Designing a minibinder against HisH

The target was the bacterial imidazole glycerol phosphate synthase subunit HisH: MSKTQIAILDYGLGNIRSIRNALVNQGGNPLVTRNKEKILKASGLILPGVGAFPHGMQNLNNYGLVPTIEKYVGTGKPLMGICLGMQMLMESSQEYQSCKGLGFIKGGVSRLPLKLSQDNRLPHVGWKRIVPSSGKTWETGILKSLSSELFYYFAHSYAAFPKLSENIYAWTEDRSMKFVSAIRNDNVFGVQFHPEKSGAAGLAIMRNFLAECRKNTSVILSRNED

The starting binder was an 81-residue helical protein: MTYKEALKIILSQVEDYLEEYEKLGIDEEMLKIIIIAIFYYVLDDVKDDEELFKELEEMEKIFLNNLENVEEVFEEFKKEV

Structure prediction before any mutation:
């Protein structure tokens, strides 16, 4: 049986090595690339990234990758955005000035409402749980069957604010703050945390992503035969 | 805000996370992510002060280029406070 190839988009940002290693660990076949043909042929796409939303979008535009990502998503194959990669799935960010994102999920990205000071900690670095948006278990997708008692590693100062409740896949509550920790629209997934740094819990998400890639390949082939 | 005010905030955040996350086994990639998050937050607060913004960007680069010696970098900047 041919291995499921996962493209990890190389646009100059993100924890590429750790993401690649996590996929190999779970039986995947990762390819770090910015080659348009290889991206479009892959069974899955990971959009990594750390840092500022405008910098990430500038890099995608400079490499001419935005149309490639749009075409890939149009095939119905799974995409997972990680950290900055999740945020760029949104329509825009309210950082230094308005910056357009990829626009696969309606809503924006904004700074969390706490101000840093000498006497306050940055509130979103650390190990936090995620819980289903509906109060149910996750029945499908990359979070399928995961316990809400598992911890994942977060390191971010901005969060996504989806307009549509059906795009909210998971929440995280930390002290007096609640934010969206995962988003979804069909086979487009985003996680605010770093599964590649989250131990066994994060590896389980990688395994579920691989399962989505294998499952959706079969569905796409069936539709084409019809 | 002033350079010294921004520096105090950054160093306080770096110190707090280094003390806790060393006990939790934080590796260099995780430390990189934390440093980026701290600076990103502060840089947004000073975005209209071009000179201060540039100074803090250079400070971030020094941290990111010296992750294996981050405690030494921290101590050198602490002398400026």
């Amino acid at each position: 049986m041919s291995k499921t190839q996962i493209a990890i988009l190389d646009y100059g940002l993100g924890n590429i090595r750790s993401i690649r290693n996590a996929l190999v660990n779970q039986g995947g076949n990762p390819l770090v690339t910015r080659n348009k043909e290889k991206i479009l042929k892959a069974s899955g796409l990971i959009l990594p990234g750390v840092g500022a939303f405008p910098h990430g979008m500038q890099n995608l535009n400079n490499y001419g990758l935005v149309p490639t990502i749009e075409k890939y998503v149009g095939t119905g194959k799974p995409l997972m955005g990680i950290c900055l990669g999740m945020q760029m799935l949104m329509e825009s960010s309210q950082e230094y000035q308005s910056c357009k994102g990829l626009g696969f999920i309606k809503g924006g990205v904004s700074r969390l409402p706490l101000k840093l000071s000498q006497d306050n900690r940055l509130p979103h670095v650390g190990w936090k749980r995620i819980v289903p948006s509906s109060g149910k278990t996750w029945e499908t997708g990359i979070l399928k069957s995961l316990s809400s008692e598992l911890f994942y590693y977060f390191a971010h100062s901005y969060a996504a604010f989806p307009k549509l409740s059906e795009n909210i896949y998971a929440w995280t509550e930390d002290r007096s703050m609640k934010f969206v920790s995962a988003i979804r629209n069909d086979n487009v997934f985003g996680v605010q945390f770093h599964p590649e740094k989250s131990g066994a819990a994060g590896l389980a998400i990688m395994r579920n992503f691989l399962a989505e890639c294998r499952k959706n390949t079969s569905v796409i082939l069936s539709r084409n035969e019809d | 805000m002033t350079y010294k005010e921004a520096l105090k905030i950054i160093l306080s955040q770096v110190e707090d996370y280094l003390e806790e996350y060393e006990k939790l086994g934080i590796d260099e990639e995780m430390l990189k992510i934390i440093i980026i998050a701290i600076f990103y937050y502060v840089l947004d607060d000073v975005k209209d002060d071009e000179e201060l913004f540039k100074e803090l960007e250079e400070m971030e680069k020094i941290f990111l280029n010296n992750l294996e010696n981050v405690e030494e970098v921290f101590e050198e900047f602490k002398k400026e406070v």

The binder's second helix lay across the site, running from the target's Ser18 and Lys197, over Val50, Ala155 and His194, to Tyr96, Arg111 and Tyr158. Its first helix met the target around Arg121 and Val125.

Every structure, and every verdict on whether binding rose, fell or held, came from computation rather than measurement. Each design was built from and compared with the best so far, called the template. Replaced residues are always the binder's, and the residues they touch are the target's.

1. We began with Asp44Gly. The aspartate had packed against Tyr96 and Tyr158, hydrogen-bonded to Tyr158 and formed a salt bridge with Arg111. Predicted affinity rose, and this design became the template. Glycine only grazed Arg111 and Tyr158, while the binder's Glu29 gained contact with Asn15. Lost contacts do not explain a gain, but perhaps the aspartate had been crowded.

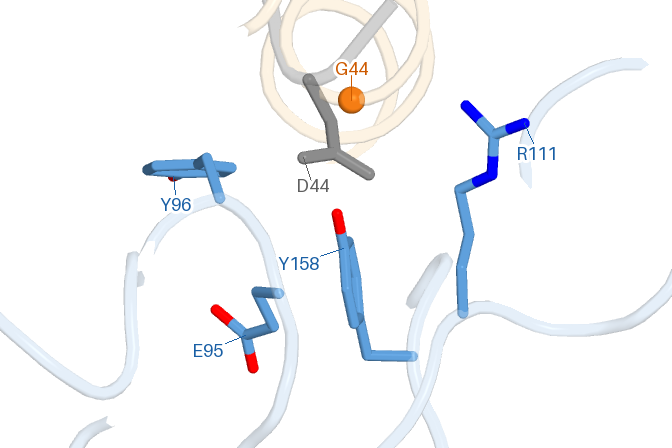
Asp44Gly near Tyr96, Arg111 and Tyr158, with the old side chain gray, the new one orange and target residues blue. In every panel, a dashed line is a polar contact in that particular model; the description keeps to bonds found in a majority of the models.

2. Next came Glu29Asn, Ile34Leu and Tyr40Phe. Glu29 had touched Asn15, hydrogen-bonded to Ser18 and paired with Lys197; Ile34 had rested on Val125, and Tyr40 on Gly51, Ala52 and Tyr158. Predicted affinity fell sharply. The binder could not be placed reliably, so the cause was uncertain, though asparagine lacks glutamate's reach and charge.

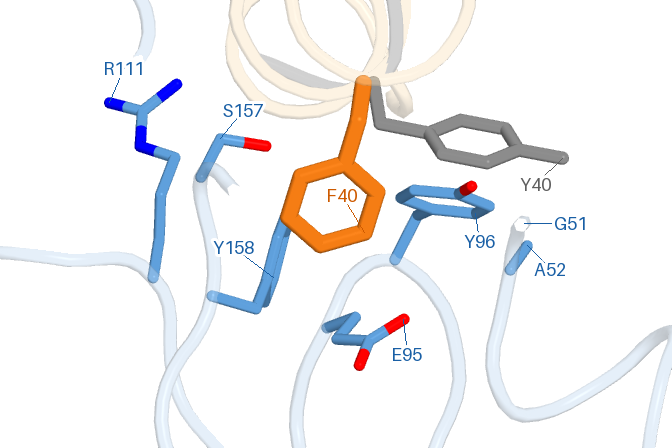
Tyr40Phe, overlaid on the template's pose, near Gly51, Ala52 and Tyr158.

3. Gln13Glu, Glu29Pro and Leu43Tyr were combined. Gln13 had contacted Arg121 and hydrogen-bonded to the Leu122 backbone, Glu29 had held Ser18 and Lys197, and Leu43 had brushed Tyr96. Computed binding went far down, with no dependable complex. Proline cannot pair with lysine, and glutamate cannot donate glutamine's hydrogen bond; either might have mattered.

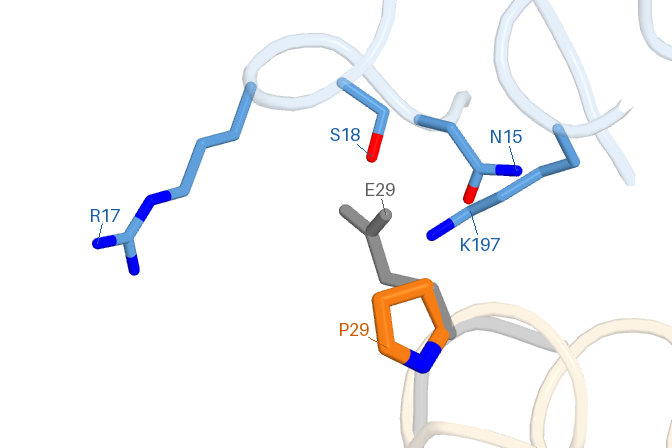
Glu29Pro, overlaid on the template's pose, near Asn15, Ser18 and Lys197.

4. This design carried Ile9Lys, Asp16Glu and Tyr40Gly. In the template, Ile9 had no lasting contact, Asp16 just reached Arg121, and Tyr40 lay against Gly51, Ala52 and Tyr158. Predicted affinity increased greatly, giving a new template. The longer Glu16 packed on Arg121 and formed a salt bridge with it, Gly40 skimmed Tyr96 and Tyr158, and Lys9 stayed clear. The new charge pair, the removal of a bulky ring, or both may have helped.

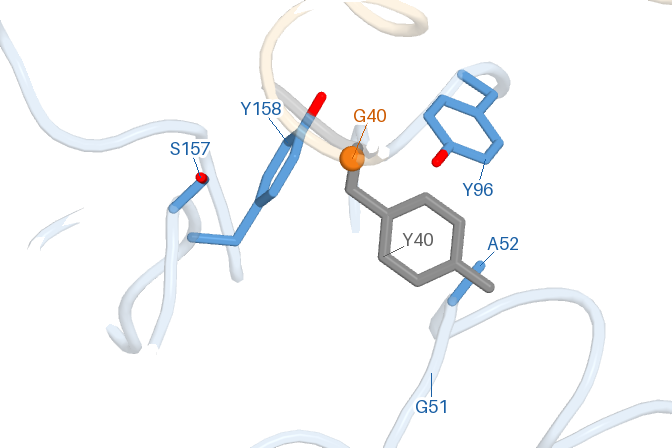
Tyr40Gly beside Gly51, Ala52, Tyr96 and Tyr158.

5. Val70Ile altered a fourth-helix residue with no regular target contact. Predicted affinity held about level, and the template stayed. Isoleucine was also away from the interface, where an extra methyl group presumably mattered little.

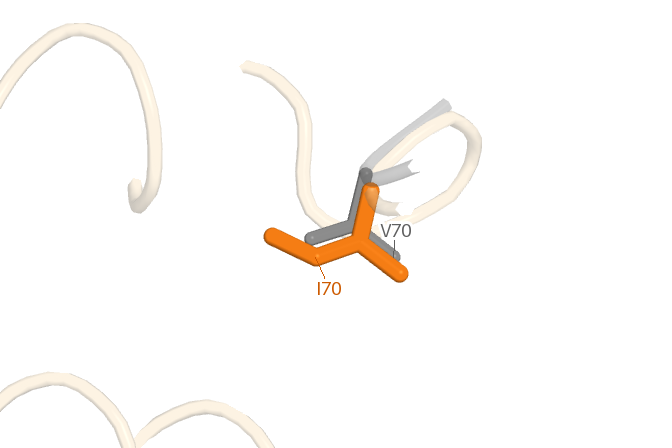
Val70Ile, with no target residue near enough to draw.

6. Phe74Tyr changed another fourth-helix residue that stood apart from the target. Computed binding was essentially unchanged, so the replacement was not kept. The added hydroxyl found no target partner.

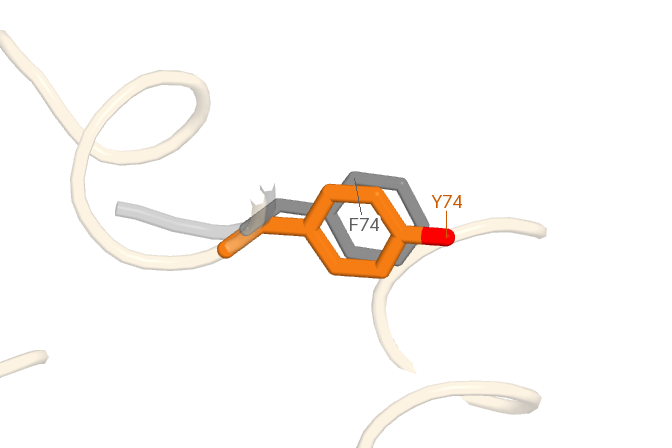
Phe74Tyr, with no target residue in drawing range.

7. We turned to Ile33Pro, Lys47Glu and Phe53Tyr. Ile33 had packed on Ala155 and His194, and the other two on Tyr96. Predicted affinity decreased steeply, and no trustworthy pose emerged. Proline interrupts a helix's backbone hydrogen bonds, making it a likely but unproven cause.

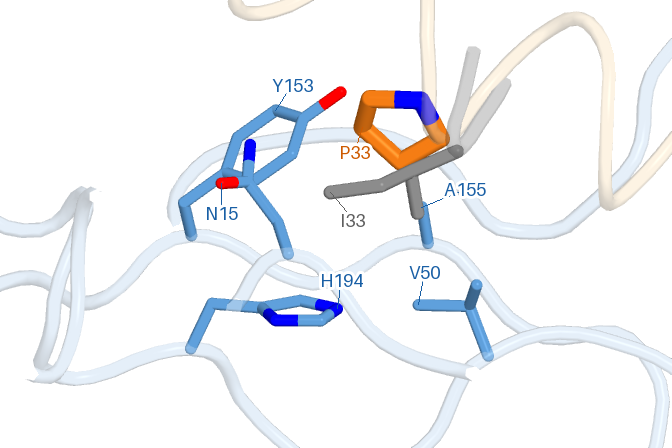
Ile33Pro among Val50, Ala155 and His194.

8. Ile33Asn came with Asp45Tyr and Phe53Ala. Ile33 had covered Ala155 and His194, Asp45 had paired with Arg111, and Phe53 had leaned on Tyr96. There was a large fall in predicted affinity, and the binding position was uncertain. A polar group on a largely nonpolar patch, a lost charge and a lost ring could each have contributed.

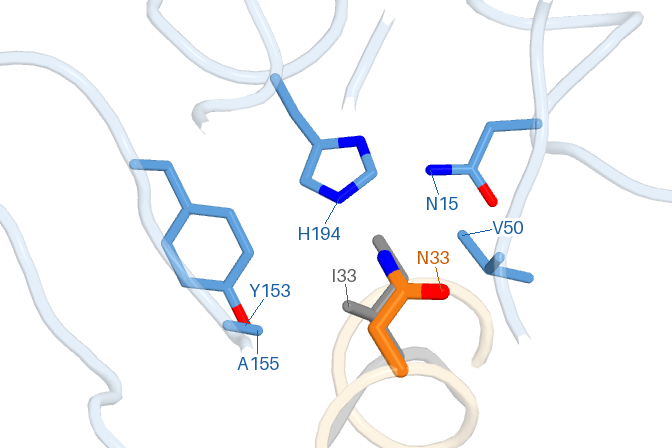
Ile33Asn facing Val50, Ala155 and His194.

9. The next replacements were Tyr17Leu, Glu28Leu and Ile34Val. Tyr17 and Ile34 had both packed on Val125, whereas Glu28 had no steady partner. Computed binding went down. Val34 still touched Val125, but neither leucine engaged the target, suggesting that thinner coverage of Val125 was costly.

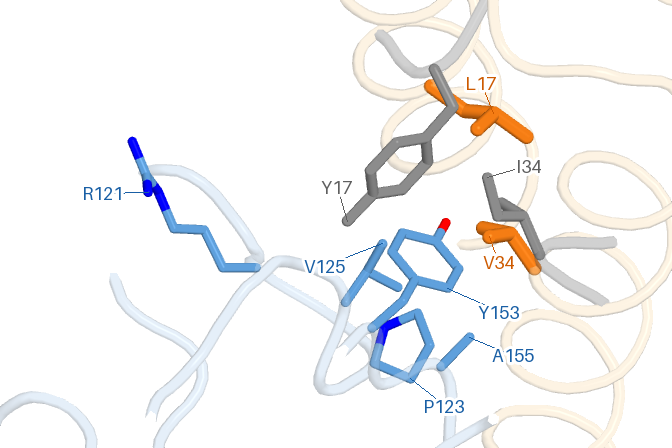
Ile34Val and Tyr17Leu around Pro123 and Val125.

10. Tyr17Leu returned with Gln13Asn and Gly44Ser. Tyr17 had rested on Val125; Gln13 had lightly touched Arg121, Leu122 and Pro123, and Gly44 had grazed Tyr96, Arg111 and Tyr158. Predicted affinity fell a long way. Yet Asn13 hydrogen-bonded to the Leu122 backbone, and Ser44 met Arg111 and hydrogen-bonded to Tyr158. Leu17 again lost Val125, and serine may have crowded position 44, but the contacts did not account for so large a drop.

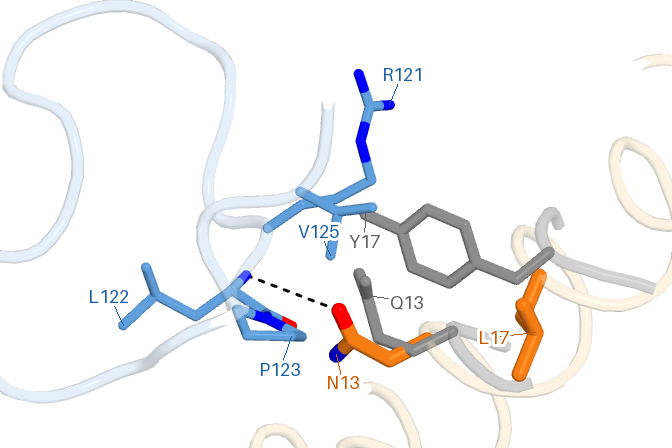
Gln13Asn and Tyr17Leu beside Arg121, Leu122, Pro123 and Val125.

11. Ile36Tyr, Ala37Asn and Gly44Tyr all added bulk to the second helix. Ile36 had packed on Val50 and Gly51. Ala37 had sat against Pro123 and His156, its backbone hydrogen-bonded to Ser157, and Gly44 had skimmed Tyr96, Arg111 and Tyr158. Predicted affinity decreased heavily, with no convincing placement. This face of the helix probably lacked room for the larger groups.

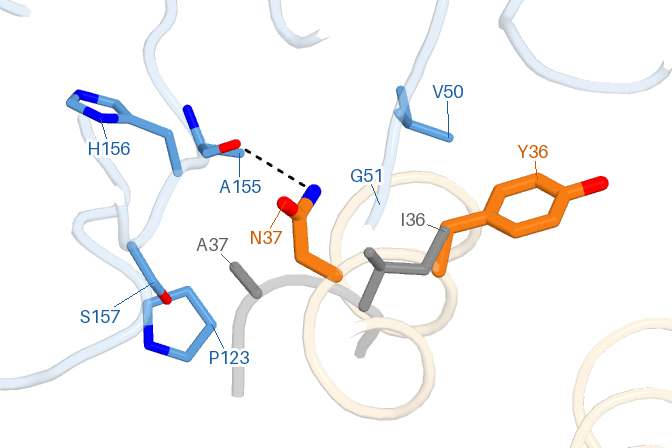
Ala37Asn and Ile36Tyr near Val50, Gly51, Pro123 and His156.

12. Glu29Lys, Ala37Ser and Glu57Tyr followed. Glu29 by now paired with the target's Arg17 as well as Lys197, Ala37 nestled against Pro123 and His156, and Glu57 brushed His55. Computed binding went down sharply, leaving the pose unresolved. A lysine facing positive residues would plausibly be repelled, although its effect was not isolated.

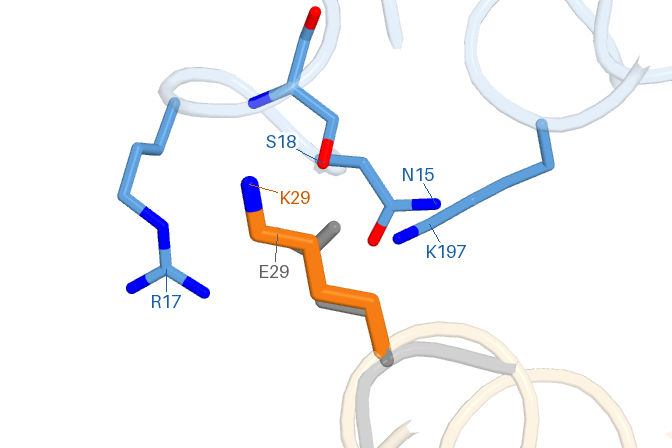
Glu29Lys, overlaid on the template's pose, near the target's Arg17, Ser18 and Lys197.

13. Glu29Gln was tried alone, removing the charge that paired with Arg17 and Lys197 while keeping nearly the same shape. Predicted affinity fell steeply. Glutamine still packed on Asn15 and Lys197 and hydrogen-bonded to Asn15 and Ser18, but the salt bridges were gone. The negative charge itself therefore seemed to matter, consistent with the asparagine, proline and lysine designs.

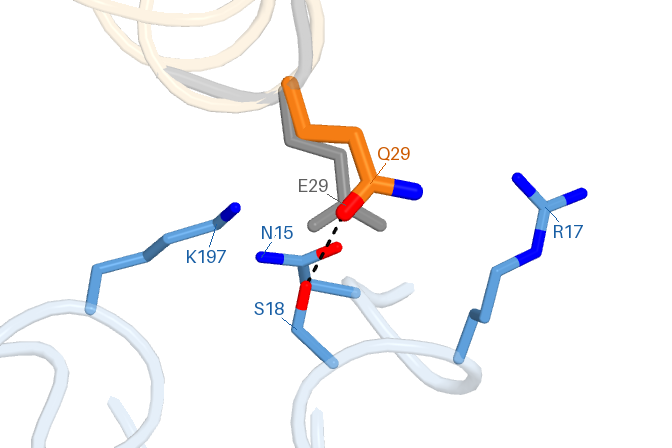
Glu29Gln among the target's Asn15, Arg17, Ser18 and Lys197.

14. Ile33Val, Ile34Leu and Glu57Tyr replaced residues that had touched, respectively, Ala155 and His194, Val125, and, faintly, His55. Predicted affinity decreased. Val33 kept its partners and added Val50, Leu34 stayed on Val125, and Tyr57 made no lasting contact. The binder's Tyr17 even gained a hydrogen bond to the Pro123 backbone, and its Met30 reached His194. These contacts left the loss unexplained, though valine may have filled the space less well.

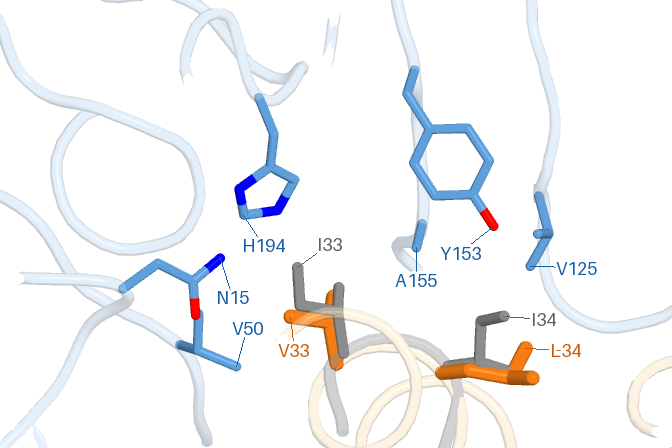
Ile33Val and Ile34Leu near Val50, Val125, Ala155 and His194.

15. Another design joined Ile33Phe, Leu43Lys and Val81Leu. Ile33 had lain on Ala155 and His194, Leu43 had packed on Tyr96, and Val81 had been clear of the target. Computed binding went up, and this became the template. Phe33 spanned Asn15, Val50 and His194, Lys43 kept the Tyr96 contact, and Leu81 remained free. The broad ring may have filled the patch better, but the credit could not be separated.

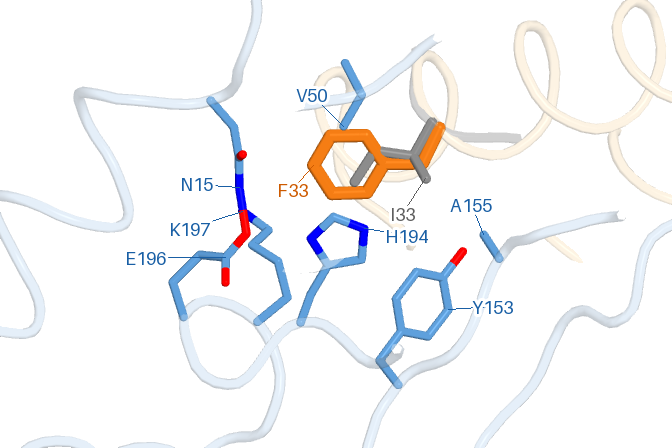
Ile33Phe among Asn15, Val50 and His194.

16. We then saw Phe33Met, Gly40Ala and Lys43Arg. Phe33 had contacted Asn15, Val50 and His194, the Gly40 backbone had hydrogen-bonded to Tyr96, and Lys43 had packed on that tyrosine. Predicted affinity stayed about the same, and the template was retained. Met33 touched Val50, Tyr153 and His194, Ala40 met Tyr158, and Arg43 kept Tyr96. Each probably preserved what mattered: nonpolar bulk, small size and a long positive side chain, respectively.

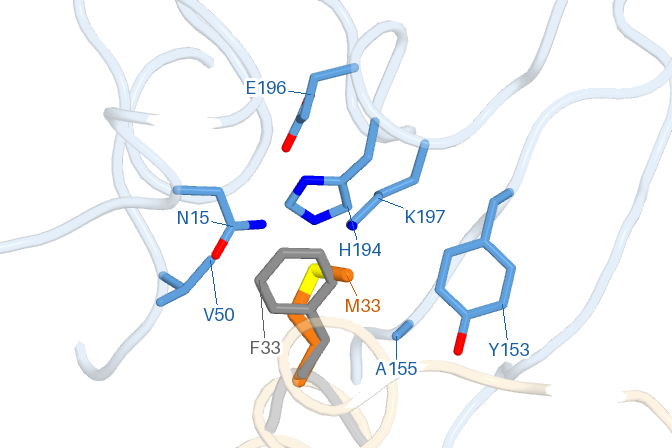
Phe33Met near Val50, Tyr153 and His194.

17. Phe33Val, Ile34Glu and Ala37Met changed the middle of the second helix. Phe33 had covered Asn15, Val50 and His194, Ile34 had packed on Val125, and Ala37 had fitted against Pro123, His156 and Ser157. Predicted affinity fell drastically, and no reliable complex formed in the model. Shrinking position 33, putting charge against Val125 and overfilling position 37 were all possible causes.

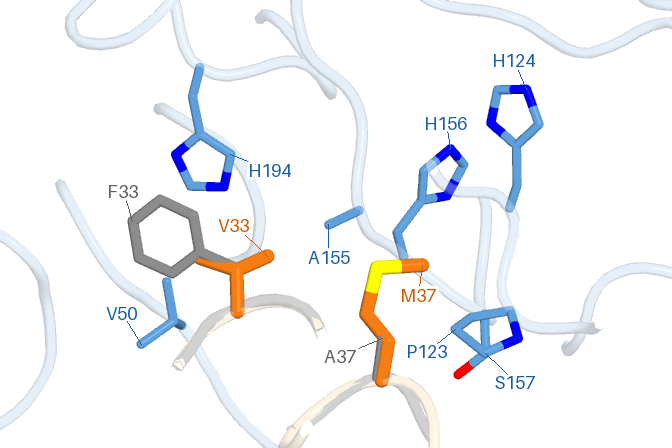
Phe33Val and Ala37Met, overlaid on the template's pose, near Val50, Pro123, His156 and His194.

Design 15 was the best overall, with a confidently modelled interface and predicted affinity far above the start. It carried Ile9Lys, Asp16Glu, Ile33Phe, Tyr40Gly, Leu43Lys, Asp44Gly and Val81Leu.

Its sequence was: MTYKEALKKILSQVEEYLEEYEKLGIDEEMLKFIIIAIFGYVKGDVKDDEELFKELEEMEKIFLNNLENVEEVFEEFKKEL

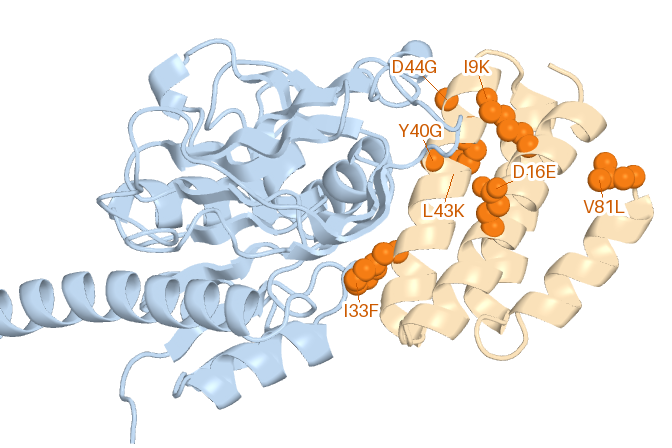
The final complex, with the target pale blue, the binder pale orange and side chains that differ from the start as orange spheres.

So what did this target want? Most clearly, the predictions favored glutamate at binder position 29, facing Ser18 and Lys197, and glycine over aspartate at 44. Combined replacements pointed, less firmly, to a large nonpolar residue at 33, isoleucine at 34 and tyrosine at 17 over Val125, alanine at 37, glycine or alanine at 40, and glutamate at 16 to reach Arg121.

The best design also kept Met30 on Tyr153 and Lys197, Ile36 on Val50, Tyr41 and Asp45 against Arg111, and Lys43, Lys47 and Phe53 around Tyr96, though none was tested alone. The predictions argued against losing the negative charge at 29 and, more tentatively, against proline or polar residues at 33, charge at 34, and added bulk at 37 or 44.